# Substitutions in a nanobody against ribosomal protein bL25

The target is bL25, a protein of the large ribosomal subunit, here from Bacteroidota; the sequence may cover just one domain. The site spans helices, strands and loops, and mixes exposed hydrophobic side chains with both acidic and basic patches.

Target sequence: MEYVKITGEARPDTGKKATKAVRNGGGVPCCIYGEKNINFSTTAKELKNLVYTPAFKLAEITIGGAAHKCILKDIQFHPTTEEIVHIDFQELIPKRSIKVEVPVTLTGVAKGVRSGGKMLHLLRRIKIKTTPEKLVDELIANVDRLELGQSMRVKEIEIPEGIEVLVSPNIPICQVEIPRALRSATAAAAAAEAAGK

Starting nanobody (VHH): QVQLVESGGGLAKPGGSLRLSCVATGTITRIGAVGWYRQAPGKDRELVAEILGKSLFDYADSVKGRFTISRDDAKNAVYLQMSDLKSEDTAVYYCNIVLVYYDGGYHYADAYWGQGTRVTVSS

Predicted structure:
Amino acid sequence: MEYVKITGEARPDTGKKATKAVRNGGGVPCCIYGEKNINFSTTAKELKNLVYTPAFKLAEITIGGAAHKCILKDIQFHPTTEEIVHIDFQELIPKRSIKVEVPVTLTGVAKGVRSGGKMLHLLRRIKIKTTPEKLVDELIANVDRLELGQSMRVKEIEIPEGIEVLVSPNIPICQVEIPRALRSATAAAAAAEAAGK
Amino acid sequence: QVQLVESGGGLAKPGGSLRLSCVATGTITRIGAVGWYRQAPGKDRELVAEILGKSLFDYADSVKGRFTISRDDAKNAVYLQMSDLKSEDTAVYYCNIVLVYYDGGYHYADAYWGQGTRVTVSS
């Protein structure tokens, strides 16, 4: 798993006035929630590789020479400027459960795609409950067996030990879409067979 | 689902100007970040310019004062105005658009890339 390294500066004053001053100075006020709460500030440039990328990543936040391994918990964006207003982080504490959404990666080449179908990725992330020791940065769904028109559901993917899936097992992850031309030909063939009986 | 169409590349003389355009089509939600990258032959892809949110601009040192990135949300478009072009600006230029999604206390992002538009600067 890959950690995004972030340098932060401790901020002892966290009142409304002090928080506004941090933003007015170009900083982003943040908090780490763990055994003790830690308030700090950083910059949007430091946060870029955590916030504006599709990859699931953990944060390693260095404050006063001490590193904290965290997950991103919540982001607040300004409604008009779309700047980052505040971020909450959850510190990773051994043996303590966390809830996180992890991406689902499709592997292999579906039989239906080889036959001209198109893979649709319907559910891109799955919410899980796990501990820091069992955390993964992705779930793998092998799609080799999927034929034209077939789908794969959450219950059909392999879940690593120590991970609890928090979404319905019946939600479809992906589907091999039948090409429009083939759908029309199949419908015509079925209609011809029924008529020719 | 989201397609990026780049245009505006081509041949330019040293000291000349080009304007690159990148238009996103499909299901466009919230654009959280935009950027232009370039890759010269035999080199790694490098950031040229980016906007994080609507107002945080950053430029590679080699293009500061010469290139300007902008975005037009009404058109779902990103532009790179290139001025005072130099031979070292010769590269394939790639548009990057990052869509962000959030729901109260939960967010994720998807990144999209164009196929590239070639810029050649030669005398």
């Amino acid at each position: 798993m890959e950690y995004v390294k972030i340098t932060g500066e401790a901020r002892p004053d966290t009142g409304k006035k002090a928080t506004k001053a941090v933003r007015n100075g170009g900083g982003v006020p943040c908090c780490i929630y763990g055994e003790k709460n830690i308030n700090f500030s950083t910059t949007a440039k430091e946060l870029k590789n955590l916030v504006y990328t599709p990859a699931f990543k953990l944060a390693e936040i260095t404050i006063g020479g001490a590193a904290h391994k965290c997950i991103l918990k919540d982001i607040q964006f300004h409604p008009t400027t779309e700047e980052i207003v505040h971020i909450d982080f959850q510190e990773l504490i051994p043996k303590r459960s966390i809830k996180v959404e992890v991406p689902v990666t499709l592997t292999g080449v579906a039989k239906g795609v080889r036959s001209g179908g198109k893979m649709l990725h319907l559910l891109r992330r799955i919410k899980i409950k796990t501990t820091p020791e069992k955390l993964v940065d992705e779930l793998i769904a092998n799609v080799d067996r999927l034929e034209l028109g077939q789908s794969m559901r959450v219950k059909e993917i392999e879940i690593p030990e120590g991970i609890e899936v928090l979404v319905s097992p019946n939600i479809p992850i992906c589907q091999v879409e039948i090409p429009r031309a083939l759908r029309s030909a199949t419908a015509a063939a079925a209609a011809a067979e029924a008529a020719g009986k | 689902q989201v397609q990026l169409v780049e245009s505006g590349g081509g041949l330019a003389k040293p000291g000349g100007s080009l304007r690159l355009s990148c238009v996103a089509t499909g299901t466009i939600t919230r654009i959280g970040a935009v950027g232009w990258y370039r890759q010269a032959p035999g080199k790694d892809r490098e950031l040229v310019a980016e906007i994080l949110g609507k107002s945080l601009f950053d430029y590679a040192d080699s293009v500061k004062g010469r290139f300007t990135i902008s975005r037009d949300d009404a058109k779902n478009a990103v532009y790179l105005q290139m001025s005072d072009l130099k031979s070292e600006d010769t590269a394939v230029y790639y548009c990057n658009i990052v869509l962000v999604y959030y729901d109260g206390g939960y967010h994720y992002a998807d990144a999209y890339w164009g196929q590239g538009t070639r810029v050649t600067v030669s005398s």

Numbering runs sequentially along each chain and follows no antibody scheme. All structures and outcomes here are computational predictions, judged at the binding interface, and none has been measured.

At the start, the binder's CDR2 pairs Glu50 and Asp58 with target Lys48 and Lys45, and runs alongside the target loop from Thr80 to Glu83. CDR1 meets target Tyr52 and Glu82, while CDR3 spreads over target Tyr52, Pro54, Ile75, Phe77, Glu101 and Arg125. Each variant is compared with the current lead, meaning the best design so far.

## Leucine 52 to tyrosine and leucine 56 to isoleucine

There is reason to expect that these substitutions make binding weaker. Binder Leu52 sits against target Ala44, Lys48 and Tyr52, and the tyrosine replacing it loses Ala44. Binder Ile56 touches that alanine as the leucine does.

Nearby, binder Lys54 loses its backbone hydrogen bond to target Thr81, and binder Asp58 switches its salt bridge from target Lys45 to Lys48. The larger ring may displace CDR2, though the two substitutions cannot be separated. The starting design remains the current lead.

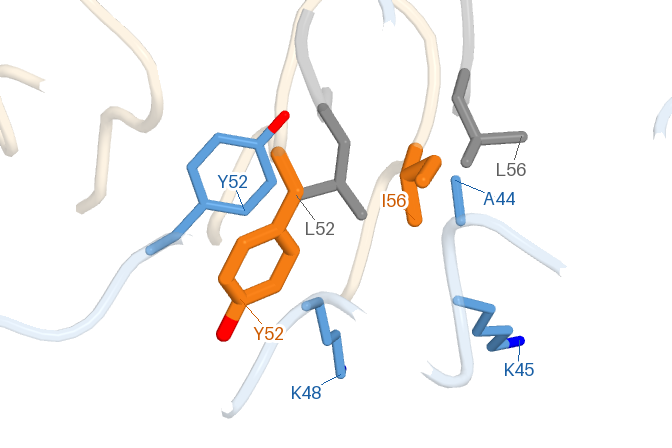
Leucine 52 to tyrosine and leucine 56 to isoleucine, with old side chains gray, new ones orange, and target Ala44, Lys45, Lys48 and Tyr52 blue. In every panel, a dashed line is a polar contact in that particular model; a bond that most other predictions lack is treated as absent in the text.

## Alanine 33 to lysine and alanine 111 to methionine

With Lys33 and Met111 introduced, the binder's predicted affinity rises. Both keep the alanines' partners: target Tyr52 for position 33 in CDR1, and target Pro54 for position 111 in CDR3. Longer, flexible side chains plausibly cover these rings more fully. Binder Tyr106 also gains contact with target Val100 and Lys127, and binder Ala109 with target Thr53. Both substitutions are carried forward.

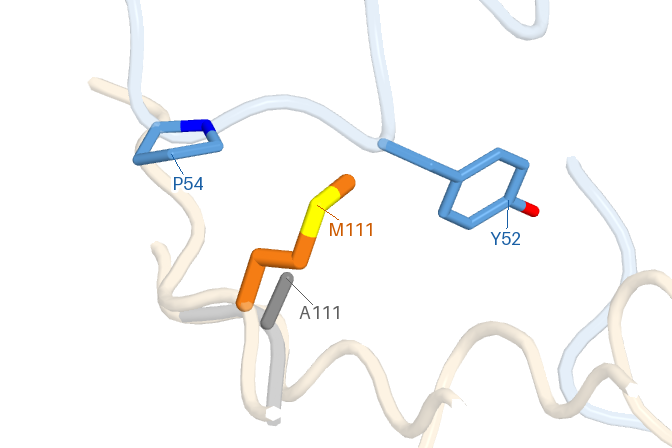
Alanine 111 to methionine, with target Tyr52 and Pro54.

## Lysine 33 to methionine and alanine 109 to tryptophan

The predicted effect of this pair is that binding gets much weaker. Binder Met33 keeps target Tyr52 and adds Lys48. In CDR3, Trp109 retains target Tyr52 and Thr53, reaches Phe77 and Val51, and hydrogen bonds to the Val51 backbone.

However, binder Val100 comes off target Tyr52, and binder Tyr102 off target Phe77. The bulky indole may crowd its neighbours, or the lysine's charge may matter. Neither substitution is kept.

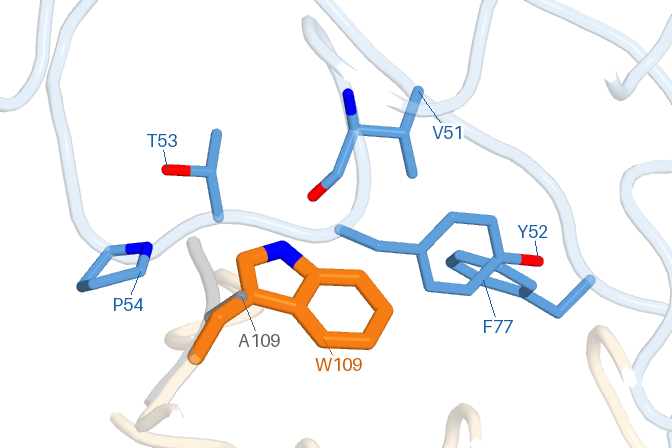
Alanine 109 to tryptophan, with target Val51, Tyr52, Thr53 and Phe77.

## Glycine 53 to glutamate and glycine 105 to proline

For this variant, predicted affinity declines sharply. Binder Gly53 in CDR2 only grazes the target. Glutamate there hydrogen bonds to target Tyr52 and the Ile84 backbone, but brings its negative charge close to target Glu83. Binder Lys54 loses its hold on target Thr81, and binder Ser55 its hydrogen bond to target Glu83.

Charge repulsion is a reasonable suspect. Binder Pro105 skims target Lys73 and Asp74 just as the glycine does, although it could also strain CDR3. The current lead stands.

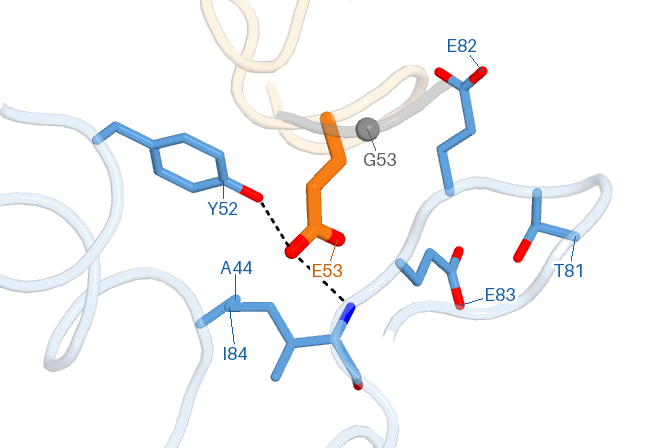
Glycine 53 to glutamate, with target Tyr52 and Thr81 through Ile84.

## Glycine 32 to tyrosine and tyrosine 102 to phenylalanine

Carrying Tyr32 and Phe102, the binder is predicted to bind about as well as the current lead. In CDR1, a glycine that hardly reaches target Tyr52 becomes a ring lying against target Phe77 and Glu82. Binder Phe102 still meets target Phe77 without the hydroxyl.

Binder Arg30 gains a hydrogen bond to the backbone of target Pro79, while binder Val100 loses target Tyr52. The gains and losses may cancel, and the pair is not adopted.

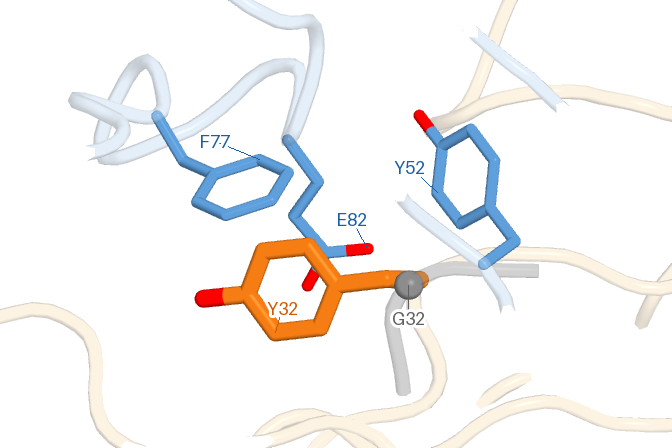
Glycine 32 to tyrosine, with target Tyr52, Phe77 and Glu82.

## Aspartate 58 to serine and tyrosine 108 to lysine

Under these substitutions, computed affinity holds steady. Binder Ser58 gives up the aspartate's salt bridge to target Lys45. Binder Lys108 stays against target Arg125 and forms a new salt bridge with target Glu101, while binder Asp110 loses one with target Arg124. Either the new pairing compensates, or these bridges contribute little. The current lead is unchanged.

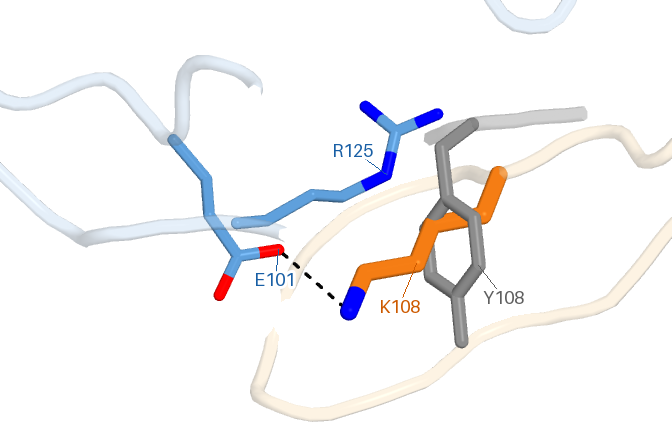
Tyrosine 108 to lysine, with target Glu101 and Arg125.

## Glutamate 50 to glutamine and leucine 56 to arginine

These two CDR2 substitutions can be expected to make binding much weaker. Neutral Gln50 on the binder cannot keep the salt bridge to target Lys48. Binder Arg56 finds no stable partner, whereas the leucine rests on target Glu83 in the current lead. The bridges from binder Asp58 and Asp110 to target Lys45 and Arg124 also disappear.

Together the changes make CDR2 more positive near two target lysines, which probably spoils the charge match. Both are dropped.

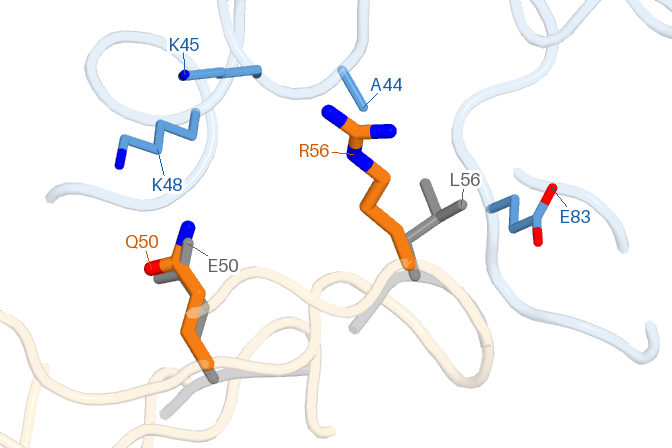
Leucine 56 to arginine and glutamate 50 to glutamine, with target Ala44, Lys45, Lys48 and Glu83.

## Glycine 53 to asparagine and methionine 111 to glutamate

With Asn53 and Glu111 introduced, the binder's modelled affinity falls. The asparagine hydrogen bonds to target Tyr52 and presses against Glu82 and Glu83, but binder Lys54 again separates from target Thr81, and binder Asp58 loses its salt bridge.

Binder Glu111 still touches target Pro54, though a carboxylate is presumably a poorer partner than methionine for that nonpolar ring. Either change could be responsible, and neither is kept.

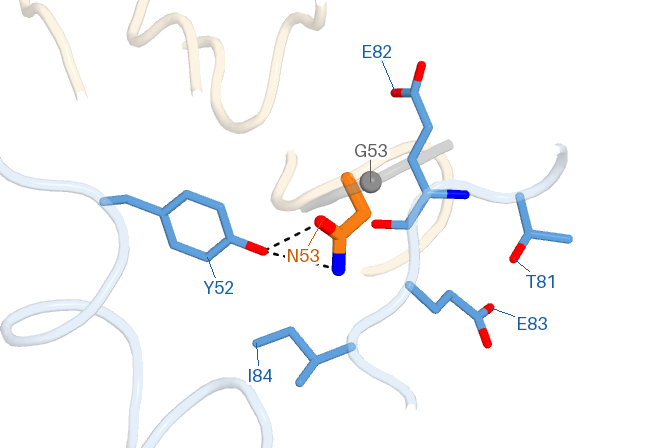
Glycine 53 to asparagine, with target Tyr52 and Thr81 through Ile84.

## Tyrosine 102 to proline and tyrosine 112 to phenylalanine

The expected effect of these CDR3 substitutions is that binding gets neither stronger nor weaker. Binder Pro102 loses the tyrosine's contact with target Phe77, and binder Phe112 loses a marginal one with target Arg124. This suggests that neither tyrosine's contact contributes much in the current lead, which stays in place.

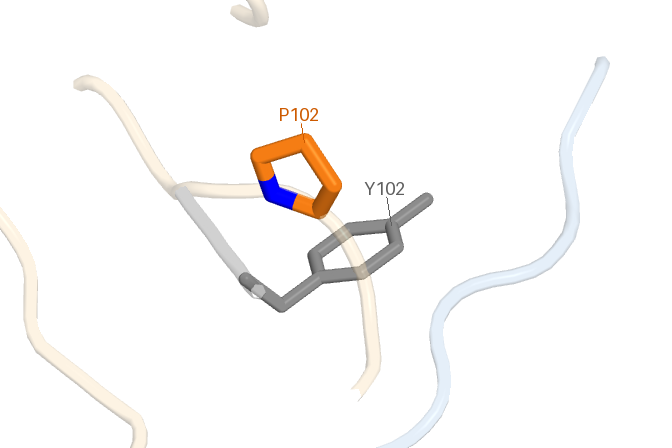
Tyrosine 102 to proline, with the old binder laid onto the new pose and no target residue close enough to draw.

## Isoleucine 31 to threonine and glycine 53 to alanine

For this variant, predicted affinity holds steady. Binder position 31 only brushes target Glu82 with either side chain. Binder Ala53 gains contact with target Glu83, and binder Lys54 once more loses its packing and backbone hydrogen bond with target Thr81.

All three replacements of binder Gly53 come with that loss, so it is unlikely to explain the earlier declines alone. The size or polarity of glutamate and asparagine, or their accompanying substitutions, are better candidates. The current lead is retained.

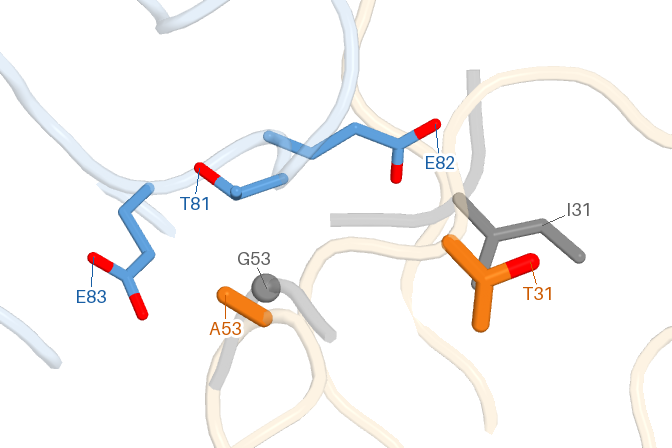
Glycine 53 to alanine and isoleucine 31 to threonine, with target Thr81, Glu82 and Glu83.

## Lysine 54 to arginine and serine 55 to asparagine

Carrying Arg54 and Asn55, the binder is essentially unchanged in predicted binding. Arginine reproduces the lysine's contacts, including hydrogen bonds to the backbone of target Thr80 and Thr81, so either long basic residue seems to fit. Binder Asn55 loses the serine's hydrogen bond to target Glu83 at little apparent cost. The pair is not carried forward.

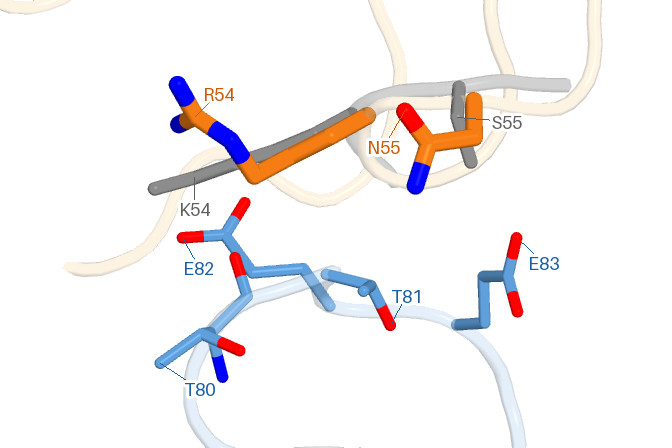
Lysine 54 to arginine and serine 55 to asparagine, with target Thr80 through Glu83.

## Histidine 107 to tyrosine and tyrosine 108 to histidine

Under this CDR3 swap, predicted affinity goes up. Binder Tyr107 keeps the histidine's hydrogen bond to the target Val51 backbone and its packing with Val51, Leu72 and Ile75, then extends to Phe77. Where binder Tyr108 simply leans on target Arg125, His108 contacts and hydrogen bonds to both Glu101 and Arg125.

Binder Tyr101 also gains a hydrogen bond to target Arg125, and binder Tyr102 leaves target Phe77 to bond with Asp74 and the Ile75 backbone. This wider network plausibly outweighs the lost salt bridge from binder Asp110. The variant becomes the current lead.

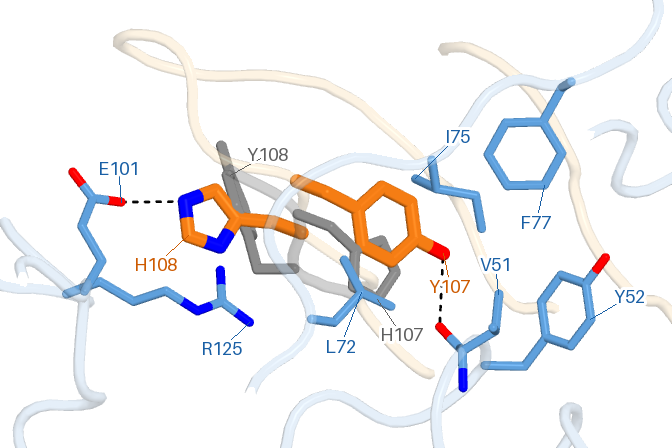
Histidine 107 to tyrosine and tyrosine 108 to histidine, with target Val51, Ile75, Phe77, Glu101 and Arg125.

## Valine 100 to histidine and tyrosine 102 to histidine

There is reason to expect that these two histidines make binding stronger. Binder Val100 touches target Tyr52 and Phe77; histidine keeps Phe77 and adds a hydrogen bond to Glu82. An imidazole can both pack and donate a hydrogen bond, which may suit this border between aromatic and acidic surface.

Binder His102 holds on to target Ile75 and its backbone but releases Asp74. Binder Lys54 bonds to the target Thr80 backbone, while it and framework Arg71 lose salt bridges to target Glu82. Both substitutions join the current lead.

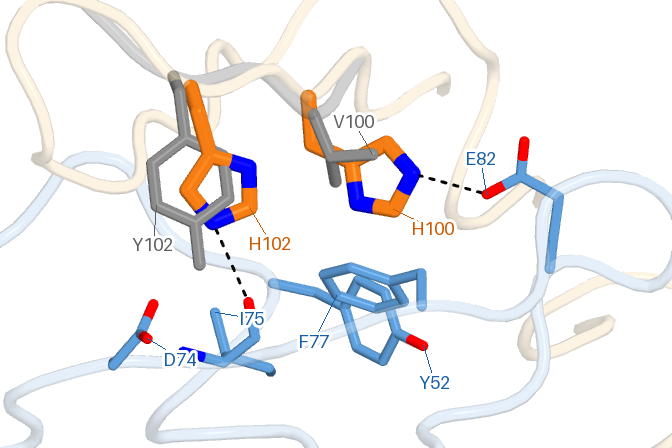
Tyrosine 102 to histidine and valine 100 to histidine, with target Tyr52, Asp74, Ile75, Phe77 and Glu82.

## Tyrosine 106 to histidine and tyrosine 107 to tryptophan

With His106 and Trp107 introduced, the binder's computed affinity falls steeply. Binder Tyr106 spans target Val100, Glu101 and Lys127, but the smaller histidine reaches only Glu101. Binder Trp107 keeps target Ile75 and loses Phe77 and Val51, including the backbone hydrogen bond.

Binder His100 picks up a bond to that backbone, but binder Asp103 moves near the like-charged target Glu101, and CDR2 loses contacts too. The tyrosines may together help seat the whole binder, and both stay.

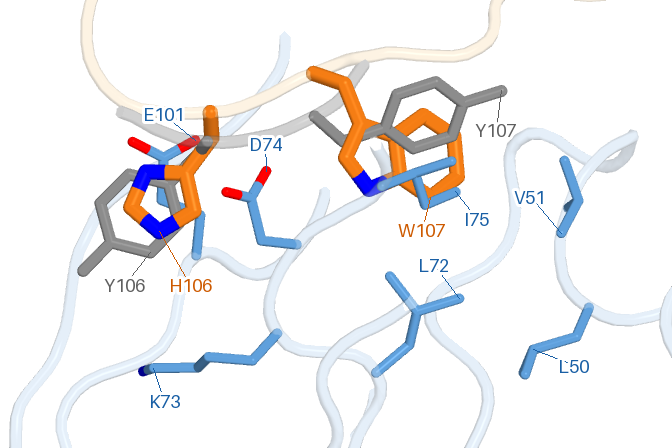
Tyrosine 107 to tryptophan and tyrosine 106 to histidine, with target Val51, Leu72, Ile75 and Glu101.

## Leucine 56 to glutamate and histidine 108 to phenylalanine

These substitutions are predicted to make binding weaker. Binder position 56 scarcely reaches target Ala44 before or after. Binder Phe108 still lies against target Glu101 and Arg125 but cannot hydrogen bond to the glutamate, and neighbouring binder Ala109 loses target Tyr52 and Thr53. The missing polar bond is a plausible cause, though the added charge at position 56 may contribute. Neither change is kept.

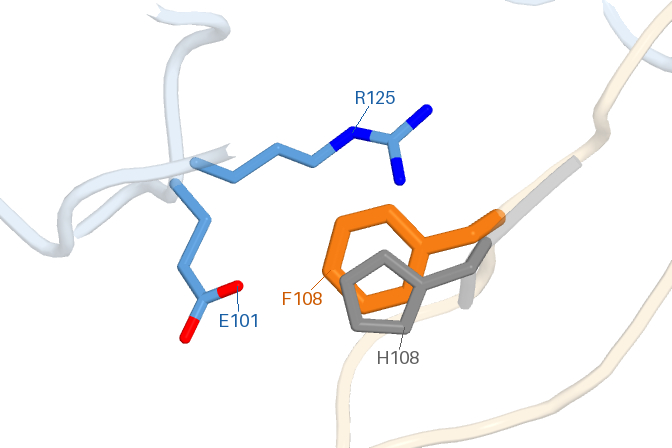
Histidine 108 to phenylalanine, with target Glu101 and Arg125.

## Aspartate 58 to glutamine and histidine 100 to glutamine

For the double glutamine variant, predicted affinity declines greatly. Binder Gln58 loses the salt bridge to target Lys45. Binder Gln100 keeps target Phe77 but lacks the hydrogen bond to Glu82. That target glutamate also trades its salt bridge from binder Arg30 to Lys54 and ends up near the binder's acidic Asp73.

Since the earlier Ser58 variant tolerates losing its bridge, suspicion leans toward position 100, although Lys108 may have masked a cost in that case. The current lead stands.

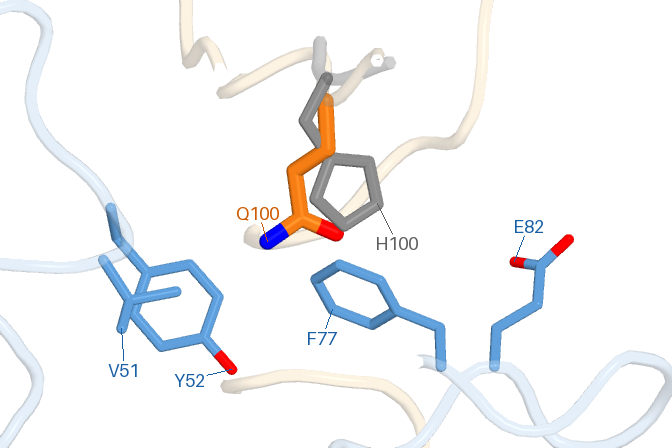
Histidine 100 to glutamine, with target Val51, Tyr52, Phe77 and Glu82.

## The resulting design and what this target wants

The best design overall combines alanine 33 to lysine, valine 100 to histidine, tyrosine 102 to histidine, histidine 107 to tyrosine, tyrosine 108 to histidine and alanine 111 to methionine. It is predicted to bind far better than the starting design, with a confidently modelled interface.

Final sequence: QVQLVESGGGLAKPGGSLRLSCVATGTITRIGKVGWYRQAPGKDRELVAEILGKSLFDYADSVKGRFTISRDDAKNAVYLQMSDLKSEDTAVYYCNIVLHYHDGGYYHADMYWGQGTRVTVSS

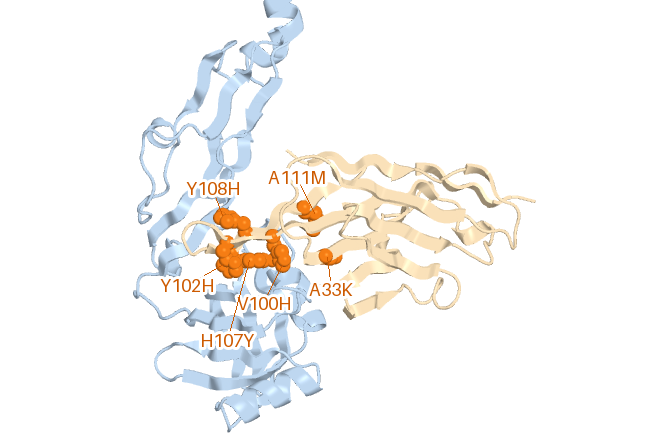
The whole final complex, with the target pale blue, the binder pale orange and side chains that differ from the start as orange spheres.

Because substitutions come in pairs, preferences at single positions are inferences. The predictions favor a CDR3 whose rings combine packing with hydrogen bonding: binder His100 at target Phe77 and Glu82, His102 at target Ile75, Tyr107 at target Val51, Ile75 and Phe77, and His108 at target Glu101 and Arg125. They also favor binder Tyr106 across target Val100, Glu101 and Lys127, and the long side chains of binder Lys33 and Met111 over target Tyr52 and Pro54.

In CDR2, they favor acidic residues facing the target lysines, particularly binder Glu50, along with leucine at 52, glycine or alanine at 53, and lysine or arginine at 54. They disfavor making binder positions 50 and 56 more positive, placing larger polar residues at 53 or an acid at 111, and putting tryptophan at 107 or 109, even where a bigger side chain makes new contacts of its own.